Interviewer: Which surface of the target does this binder cover?

Designer: The target is ribosomal silencing factor RsfS from Chloroflexota. The two helices of the 63-residue minibinder lie across several of its strands and the neighboring loops and helices, a surface mixing aromatic, aliphatic and acidic side chains. All structures and outcomes here are computed predictions, untested by experiment.

Interviewer: The target sequence is: MKNSEKDSGSTSAELEVGHASDLKEGNIQPIDPSRSAADLAVNSAANFQAENIHLLDVRGLSDFTDYFVILTATSSRHLRAVASDIEFSLKSEGHVIHHKEGDHTSGWTLLDYGNLIVHLFAPEYREFYDLESAWAEAKILRIIQ

The starting binder is: MSDRVPTPEEMRKAFKKMLRGLKRSAEYVIENTSSEKARESVKRFVRFAEARFRRKYPDDKDQ

A model of the two together, with the target as the first chain:
Amino acid sequence: MKNSEKDSGSTSAELEVGHASDLKEGNIQPIDPSRSAADLAVNSAANFQAENIHLLDVRGLSDFTDYFVILTATSSRHLRAVASDIEFSLKSEGHVIHHKEGDHTSGWTLLDYGNLIVHLFAPEYREFYDLESAWAEAKILRIIQ
Amino acid sequence: MSDRVPTPEEMRKAFKKMLRGLKRSAEYVIENTSSEKARESVKRFVRFAEARFRRKYPDDKDQ
């Protein structure tokens, strides 16, 4: 008892996509567990006012990790605060750090969670190594200025 | 916080210290993976950083 008319005219099976106002904000892609850790790191950094936060998808380009988060902190004290909040937020969600390098006094910190690596830079150090160019073919999944 | 701009020598030392840290991070990856592809990939990444350091500081005699 469907109100499908007799087959006349175009018979392409139109799907229920008539409500256009909602379709573009539609579906979030299925969850990648490693992506959840990366999103937490980005959100934590943004909440602490880190700058130029980039999330890079390096799957298929790197064989040692899946995601890079690269960000800038504007002072030694700010770098420490951002790094500490990222570590706290990820630990609170069950993500155990594997390895850590640098510290806030060196202008750079690396947090290695295995499938996610976070690089925190003072501004002058971010531009020198330009780590994004090592992964120039990576998709940038998030950018927060 | 300090308003002082680092001197060129302070910047060089800081960049070299970062390069050493990247090498230690790579050593960790190499020692903790069974994947030869992961080892090669992280070595390639370190060589990228080394090349940038040497381009800026070609006369630096301490690695």
């Amino acid at each position: 008892m469907k109100n499908s008319e007799k087959d006349s005219g175009s018979t392409s099976a139109e799907l229920e996509v008539g409500h256009a106002s909602d379709l573009k904000e539609g579906n979030i892609q299925p969850i990648d567990p490693s992506r959840s850790a990366a999103d937490l790191a980005v959100n934590s950094a943004a909440n602490f006012q880190a700058e130029n936060i980039h999330l890079l998808d390096v799957r298929g380009l790197s064989d040692f990790t899946d995601y890079f988060v690269i960000l800038t902190a504007t002072s030694s004290r700010h770098l420490r605060a951002v790094a500490s909040d990222i570590e706290f937020s990820l630990k609170s969600e069950g993500h155990v750090i594997h390895h850590k390098e640098g510290d806030h006094t060196s202008g750079w910190t690396l947090l290695d969670y295995g499938n996610l690596i976070v690089h925190l830079f003072a501004p002058e150090y971010r531009e020198f190594y330009d780590l994004e160019s090592a992964w120039a073919e990576a998709k940038i999944l998030r950018i927060i200025q | 916080m300090s308003d002082r701009v680092p001197t060129p020598e302070e910047m060089r030392k800081a960049f070299k210290k970062m390069l050493r840290g990247l090498k230690r991070s790579a050593e960790y990856v190499i020692e903790n993976t069974s994947s030869e592809k992961a080892r090669e990939s992280v070595k390639r990444f370190v060589r990228f950083a080394e090349a940038r350091f040497r381009r800026k500081y070609p006369d630096d005699k301490d690695q």

Each mutant is compared with the parent, the best design so far. Binder K17, in the first helix, rests against target S106. Can K17H be regarded as beneficial for predicted engagement?

Designer: Yes, it is predicted to be beneficial, and this mutant becomes the parent. H17 only grazes target G102 and S106, while binder P6 gains contact with target E124. Removing lysine may matter more than adding histidine, though the contacts leave the cause unclear.

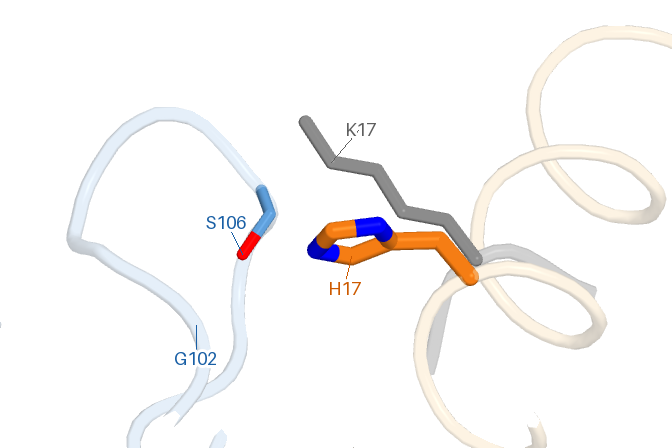
K17H, with the old side chain in gray, the new one in orange, and target G102 and S106 in blue. Throughout, dashed lines are the polar contacts of just the one model drawn; the text follows the consensus of the predictions, so the two can differ.

Interviewer: Binder P6, in a loop, lies against target E124 and Y125. So if I introduce P6Y, does predicted binding go down?

Designer: No, it holds about steady in the prediction, and the parent stays. Y6 finds no lasting partner. Binder F15 picks up target E124 while binder L22 loses target W108, so small gains and losses may cancel.

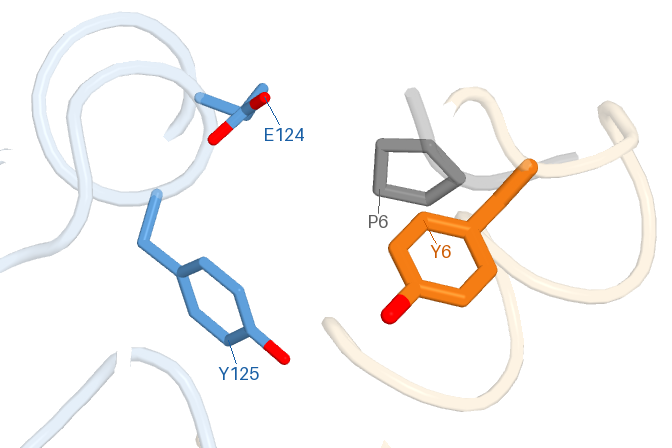
P6Y beside target E124 and Y125.

Interviewer: Binder S41, in the second helix, hydrogen-bonds to the backbone of target D63 and touches both D63 and F64. Is the S41Y mutant expected to bind more tightly than the parent?

Designer: No, it is expected to bind far less tightly. It cannot be placed reliably on the target. Probably a tyrosine ring is too big for the space serine occupies against this loop.

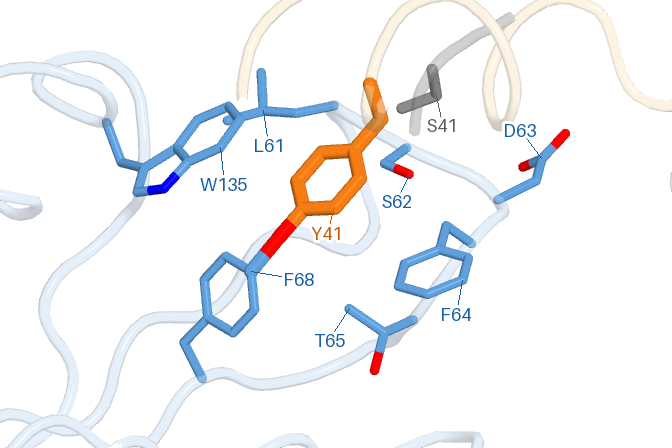
S41Y with target residues including S62, D63, F64 and W135.

Interviewer: Binder Y28, in the first helix, leans on target H98 and H99. Rate Y28I as positive, negative, or null for predicted affinity.

Designer: Negative, most likely, with a large predicted loss. I28 keeps target H99 but loses H98. A short, branched side chain apparently cannot span both histidines as the flat ring does.

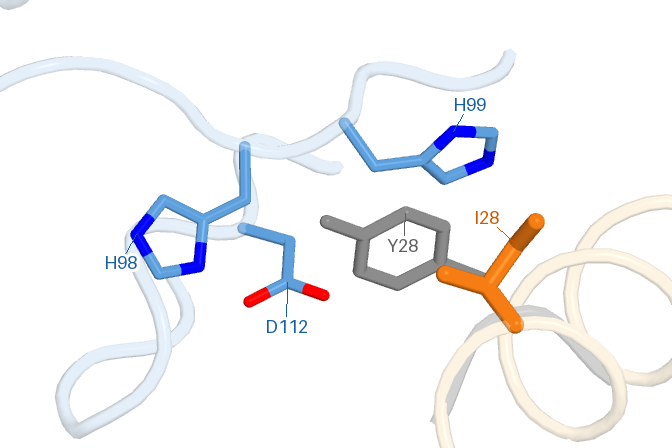
Y28I near target H98, H99 and D112.

Interviewer: Back to binder S41, with its hydrogen bond to the target D63 backbone. Can S41A be regarded as beneficial in the model?

Designer: No, it is predicted to be very detrimental. A41 still touches target F64 but loses D63, and a new contact between binder H17 and target S106 does not compensate. Alanine adds no bulk, which suggests that serine's hydroxyl itself matters.

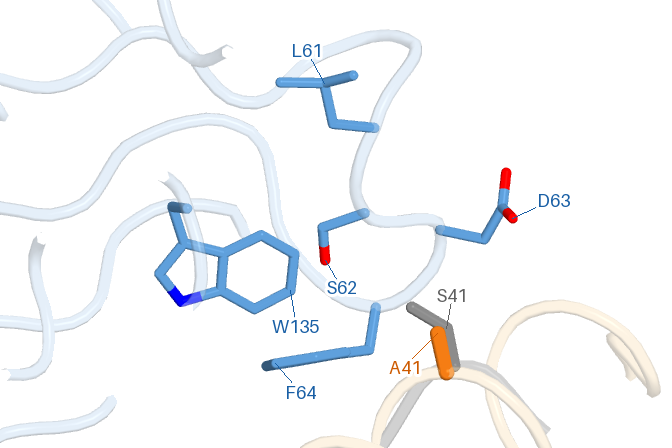
S41A with target residues including D63, F64 and W135.

Interviewer: Binder S25, in the first helix, sits against target L110. If I introduce S25N, does predicted binding go down?

Designer: No, predicted binding goes up, and the change joins K17H in the parent. N25 keeps target L110, touches H99, and hydrogen-bonds to H99 and D112, although binder V29 loses target F64. The longer amide seems to reach polar partners on the strands that serine cannot.

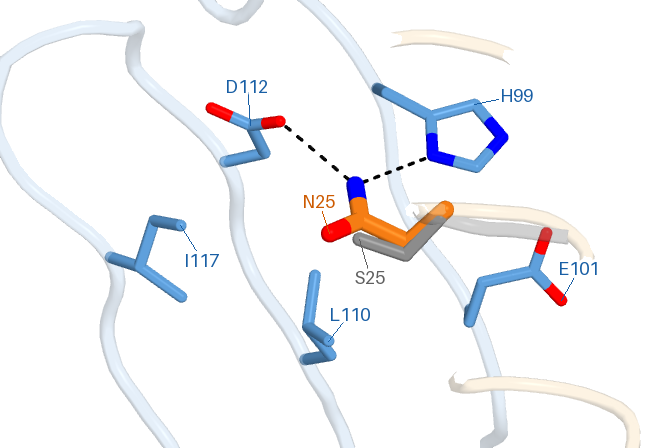
S25N among target H99, E101, L110, D112 and I117.

Interviewer: Binder H17 now brushes target G102, S106 and W108. Is the H17W mutant predicted to bind more tightly than the parent?

Designer: No, about as tightly in the model, so histidine stays. W17 settles against target S106, but a small polar residue probably offers little surface for so large a ring to bury.

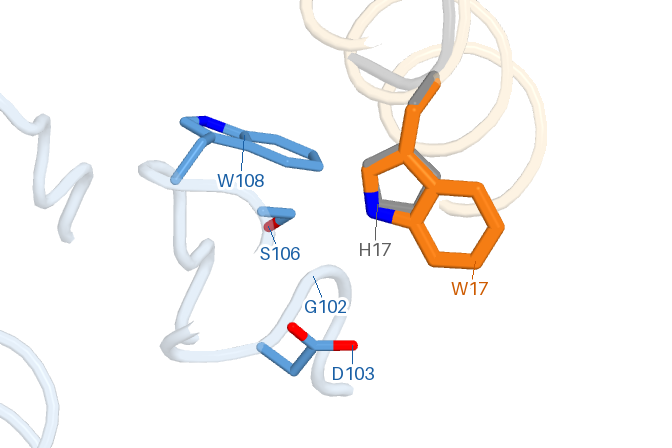
H17W near target G102, D103, S106 and W108.

Interviewer: Binder A38, in the second helix, tucks against target D63 and F64. How would you rate A38F for predicted affinity?

Designer: Strongly negative, by the prediction. No dependable arrangement of the complex emerges, so there are no new contacts to interpret. A rigid ring is plausibly hard to fit so close to the target loop.

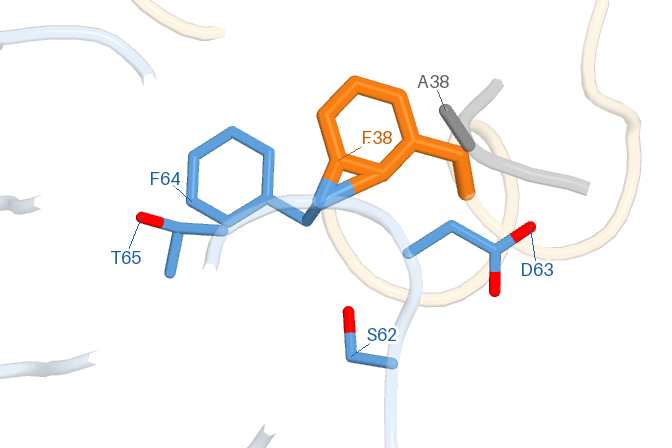
A38F beside target S62, D63, F64 and T65.

Interviewer: Binder K56, at the end of the second helix, contacts target F128. Can K56L be regarded as beneficial for modelled engagement?

Designer: Yes, it is modelled as beneficial, and the parent now carries it too. L56 still meets target F128, and leucine probably suits that aromatic surface better than charged lysine does.

The first helix also adjusts. Binder M11 gains target F128, binder A14 gains target S106, and a backbone hydrogen bond with target Y129 passes from binder F15 to A14. Binder F15 and A38 lose touch with target Y125 and D63, respectively.

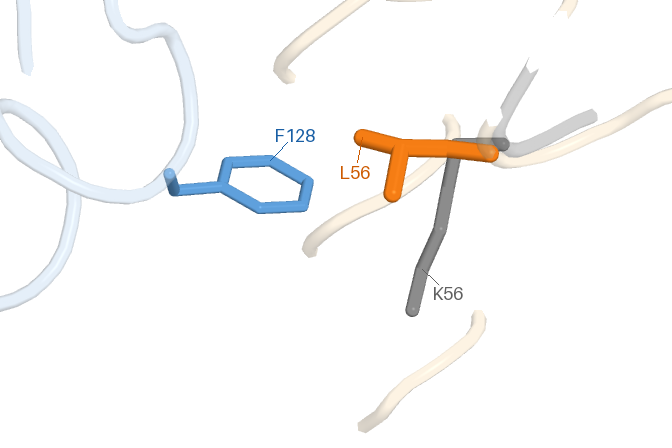
K56L with target F128.

Interviewer: Binder F45, midway along the second helix, nestles among target F64, L131, A134 and W135. If I introduce F45L, does predicted binding go down?

Designer: Yes, it is predicted to drop sharply. L45 retains target L131 and W135 but loses F64 and A134. Losses elsewhere include the salt bridge from binder R52 to target D130. Leucine is hydrophobic too, but seems too small to fill this pocket.

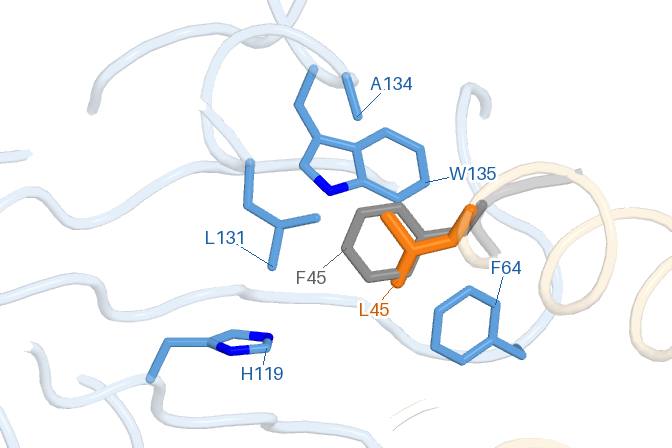
F45L among target F64, H119, L131, A134 and W135.

Interviewer: In this parent, binder H17 skims target T105 and S106. Is the H17E mutant expected to bind more tightly?

Designer: No, it is expected to bind about as tightly, and it is not kept. E17 lies near the like charge of target D103 without evident cost. With histidine, tryptophan and glutamate faring alike, this looks like a tolerant edge position.

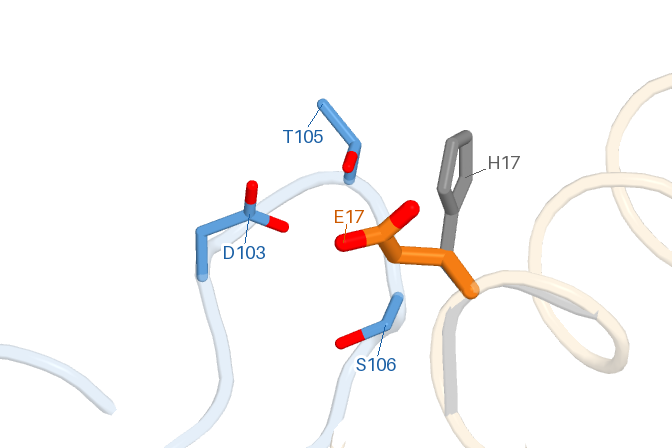
H17E near target D103, T105 and S106.

Interviewer: Binder M18, in the first helix, presses against target W108, Y129 and L131. Is M18F positive, negative, or null for predicted affinity?

Designer: Null, most likely, so methionine stays. F18 meets the same residues in the model, while binder L22 loses target W108. Either hydrophobic side chain appears able to cover this patch.

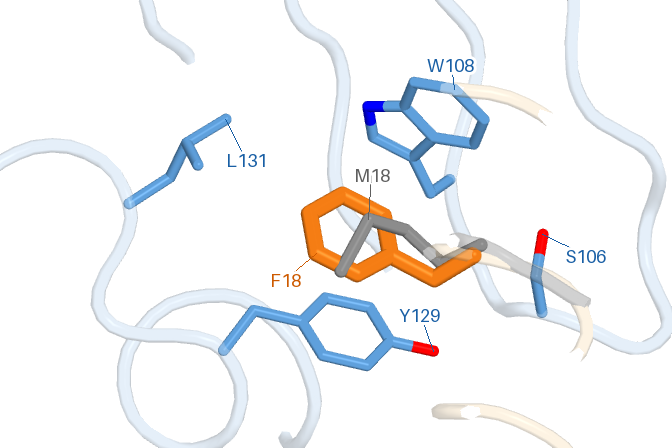
M18F with target S106, W108, Y129 and L131.

Interviewer: Binder A38 now rests on target F64 alone. Can A38E be regarded as beneficial in the prediction?

Designer: No, it is predicted to be inconsequential, and alanine stays. E38 touches target D63 and F64. Unlike a ring, flexible glutamate may bend to fit and turn its charge toward solvent.

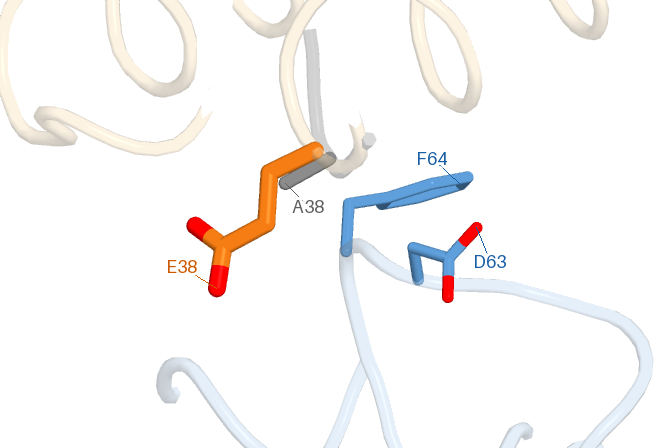
A38E beside target D63 and F64.

Interviewer: And if I introduce A38Y at that same contact with target F64, does predicted binding go down?

Designer: Yes, it drops in the model. Y38 hydrogen-bonds to target H98 and D112 and touches G114, and further contacts form elsewhere. But binder S41 loses its bond to target D63, and binder N25 its bond to target H99. The ring seems to shift the binder, sacrificing more than the new bonds repay.

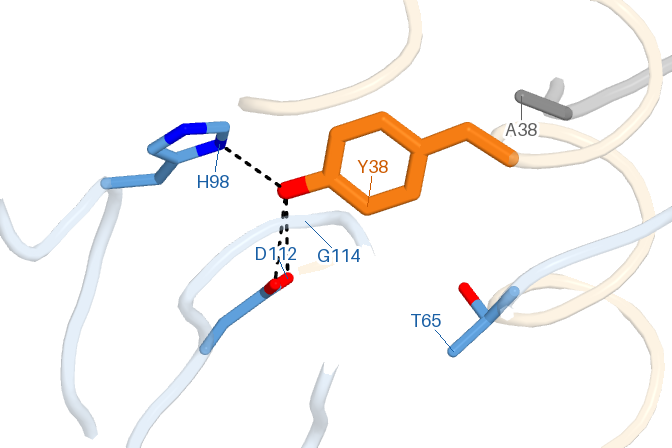
A38Y, with the old binder laid onto the new pose, near target T65, H98, D112 and G114.

Interviewer: Binder N25 hydrogen-bonds to target H99 and D112 and touches L110. Is the N25L mutant predicted to bind more tightly than the parent?

Designer: No, less tightly, by the prediction. L25 lies against target D112 and I117, but its side chain cannot hydrogen-bond. Binder R52 also loses its bonds to target E127 and D130. Since leucine and asparagine are similar in size, polarity is the likely difference.

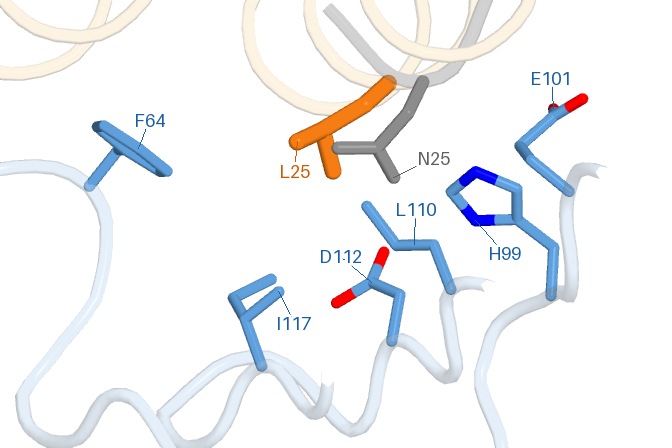
N25L with target residues including H99, L110, D112 and I117.

Interviewer: Binder G21, in the first helix, makes only glancing contact with target E101 and W108. Rate G21K for predicted affinity.

Designer: Negative, most likely, and by a wide computed margin. K21 makes fuller contact with both residues, while binder A14 loses target S106. Those contacts hardly explain so large a loss; perhaps glycine lets the helix sit close to the strands.

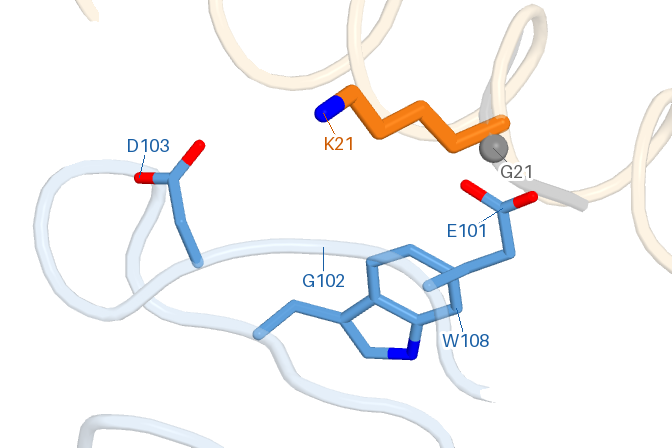
G21K near target E101, G102, D103 and W108.

Interviewer: Binder Y57, in the loop after the second helix, lies against target F128. Can Y57R be regarded as beneficial for predicted engagement?

Designer: No, it is predicted to be detrimental. R57 has no stable hold on the target. Binder R52 loses its bonds to target E127 and D130, although it and binder F15 gain interactions with target Y129. Losing the contact between aromatic rings is the probable cost.

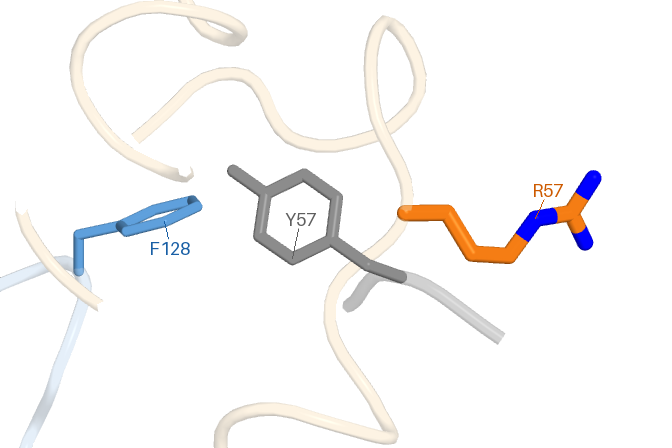
Y57R with target F128.

Interviewer: Binder R24, in the first helix, forms a salt bridge with target E101. So if I introduce R24E, does predicted binding go down?

Designer: Yes, predicted binding drops steeply. E24 keeps no consistent target contact, and the bridge from binder R52 to target D130 disappears too. Reversing the charge probably turns attraction to target E101 into repulsion.

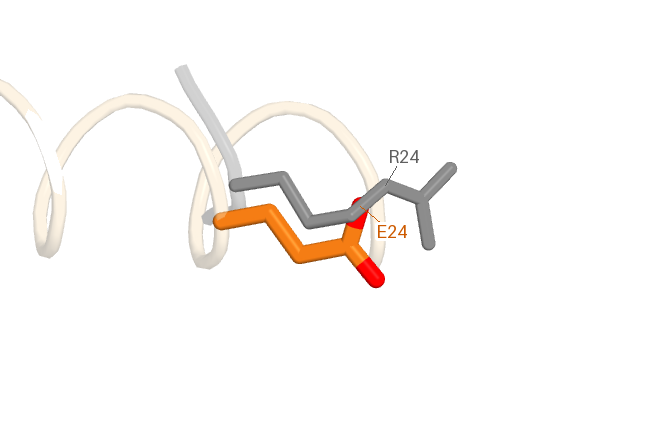
R24E, with the old binder laid onto the new pose and no target residue close enough to draw.

Interviewer: Which design comes out best overall?

Designer: The one carrying K17H, S25N and K56L. It is predicted to be far better than the start, and its interface is modelled with confidence.

Its sequence is: MSDRVPTPEEMRKAFKHMLRGLKRNAEYVIENTSSEKARESVKRFVRFAEARFRRLYPDDKDQ

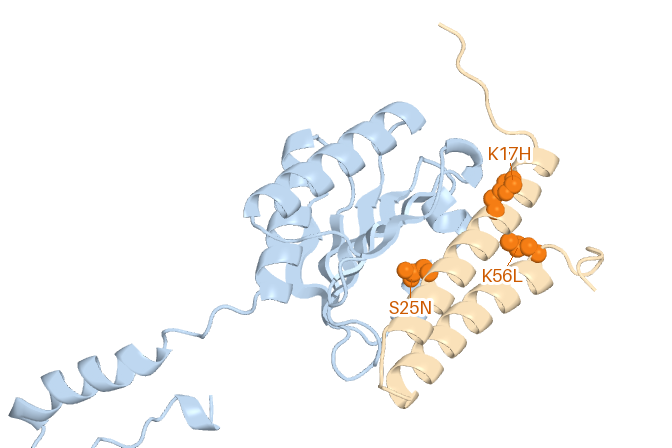
The whole final complex, with the target in pale blue, the binder in pale orange, and side chains that differ from the start as orange spheres.

Interviewer: What does this target want from a binder?

Designer: The predictions favor hydrophobic side chains matched to each patch: an aromatic ring at binder position 45 for the pocket between target F64 and W135, another at 28 across target H98 and H99, and leucine at 56 with tyrosine at 57 around target F128. At binder position 18, methionine and phenylalanine serve about equally.

They also favor well-placed polar groups: serine at binder position 41 for the target D63 backbone, asparagine at 25 for target H99 and D112, and a positive charge at 24 facing target E101.

Binder positions 6 and 17 look more forgiving, though lysine is less favored at 17. On the binder, the predictions argue against aromatic rings at 38 or 41, lysine in place of G21, an acid at 24, smaller aliphatic replacements at 28 or 45, arginine at 57, and removing the hydrogen-bonding groups at 25 or 41.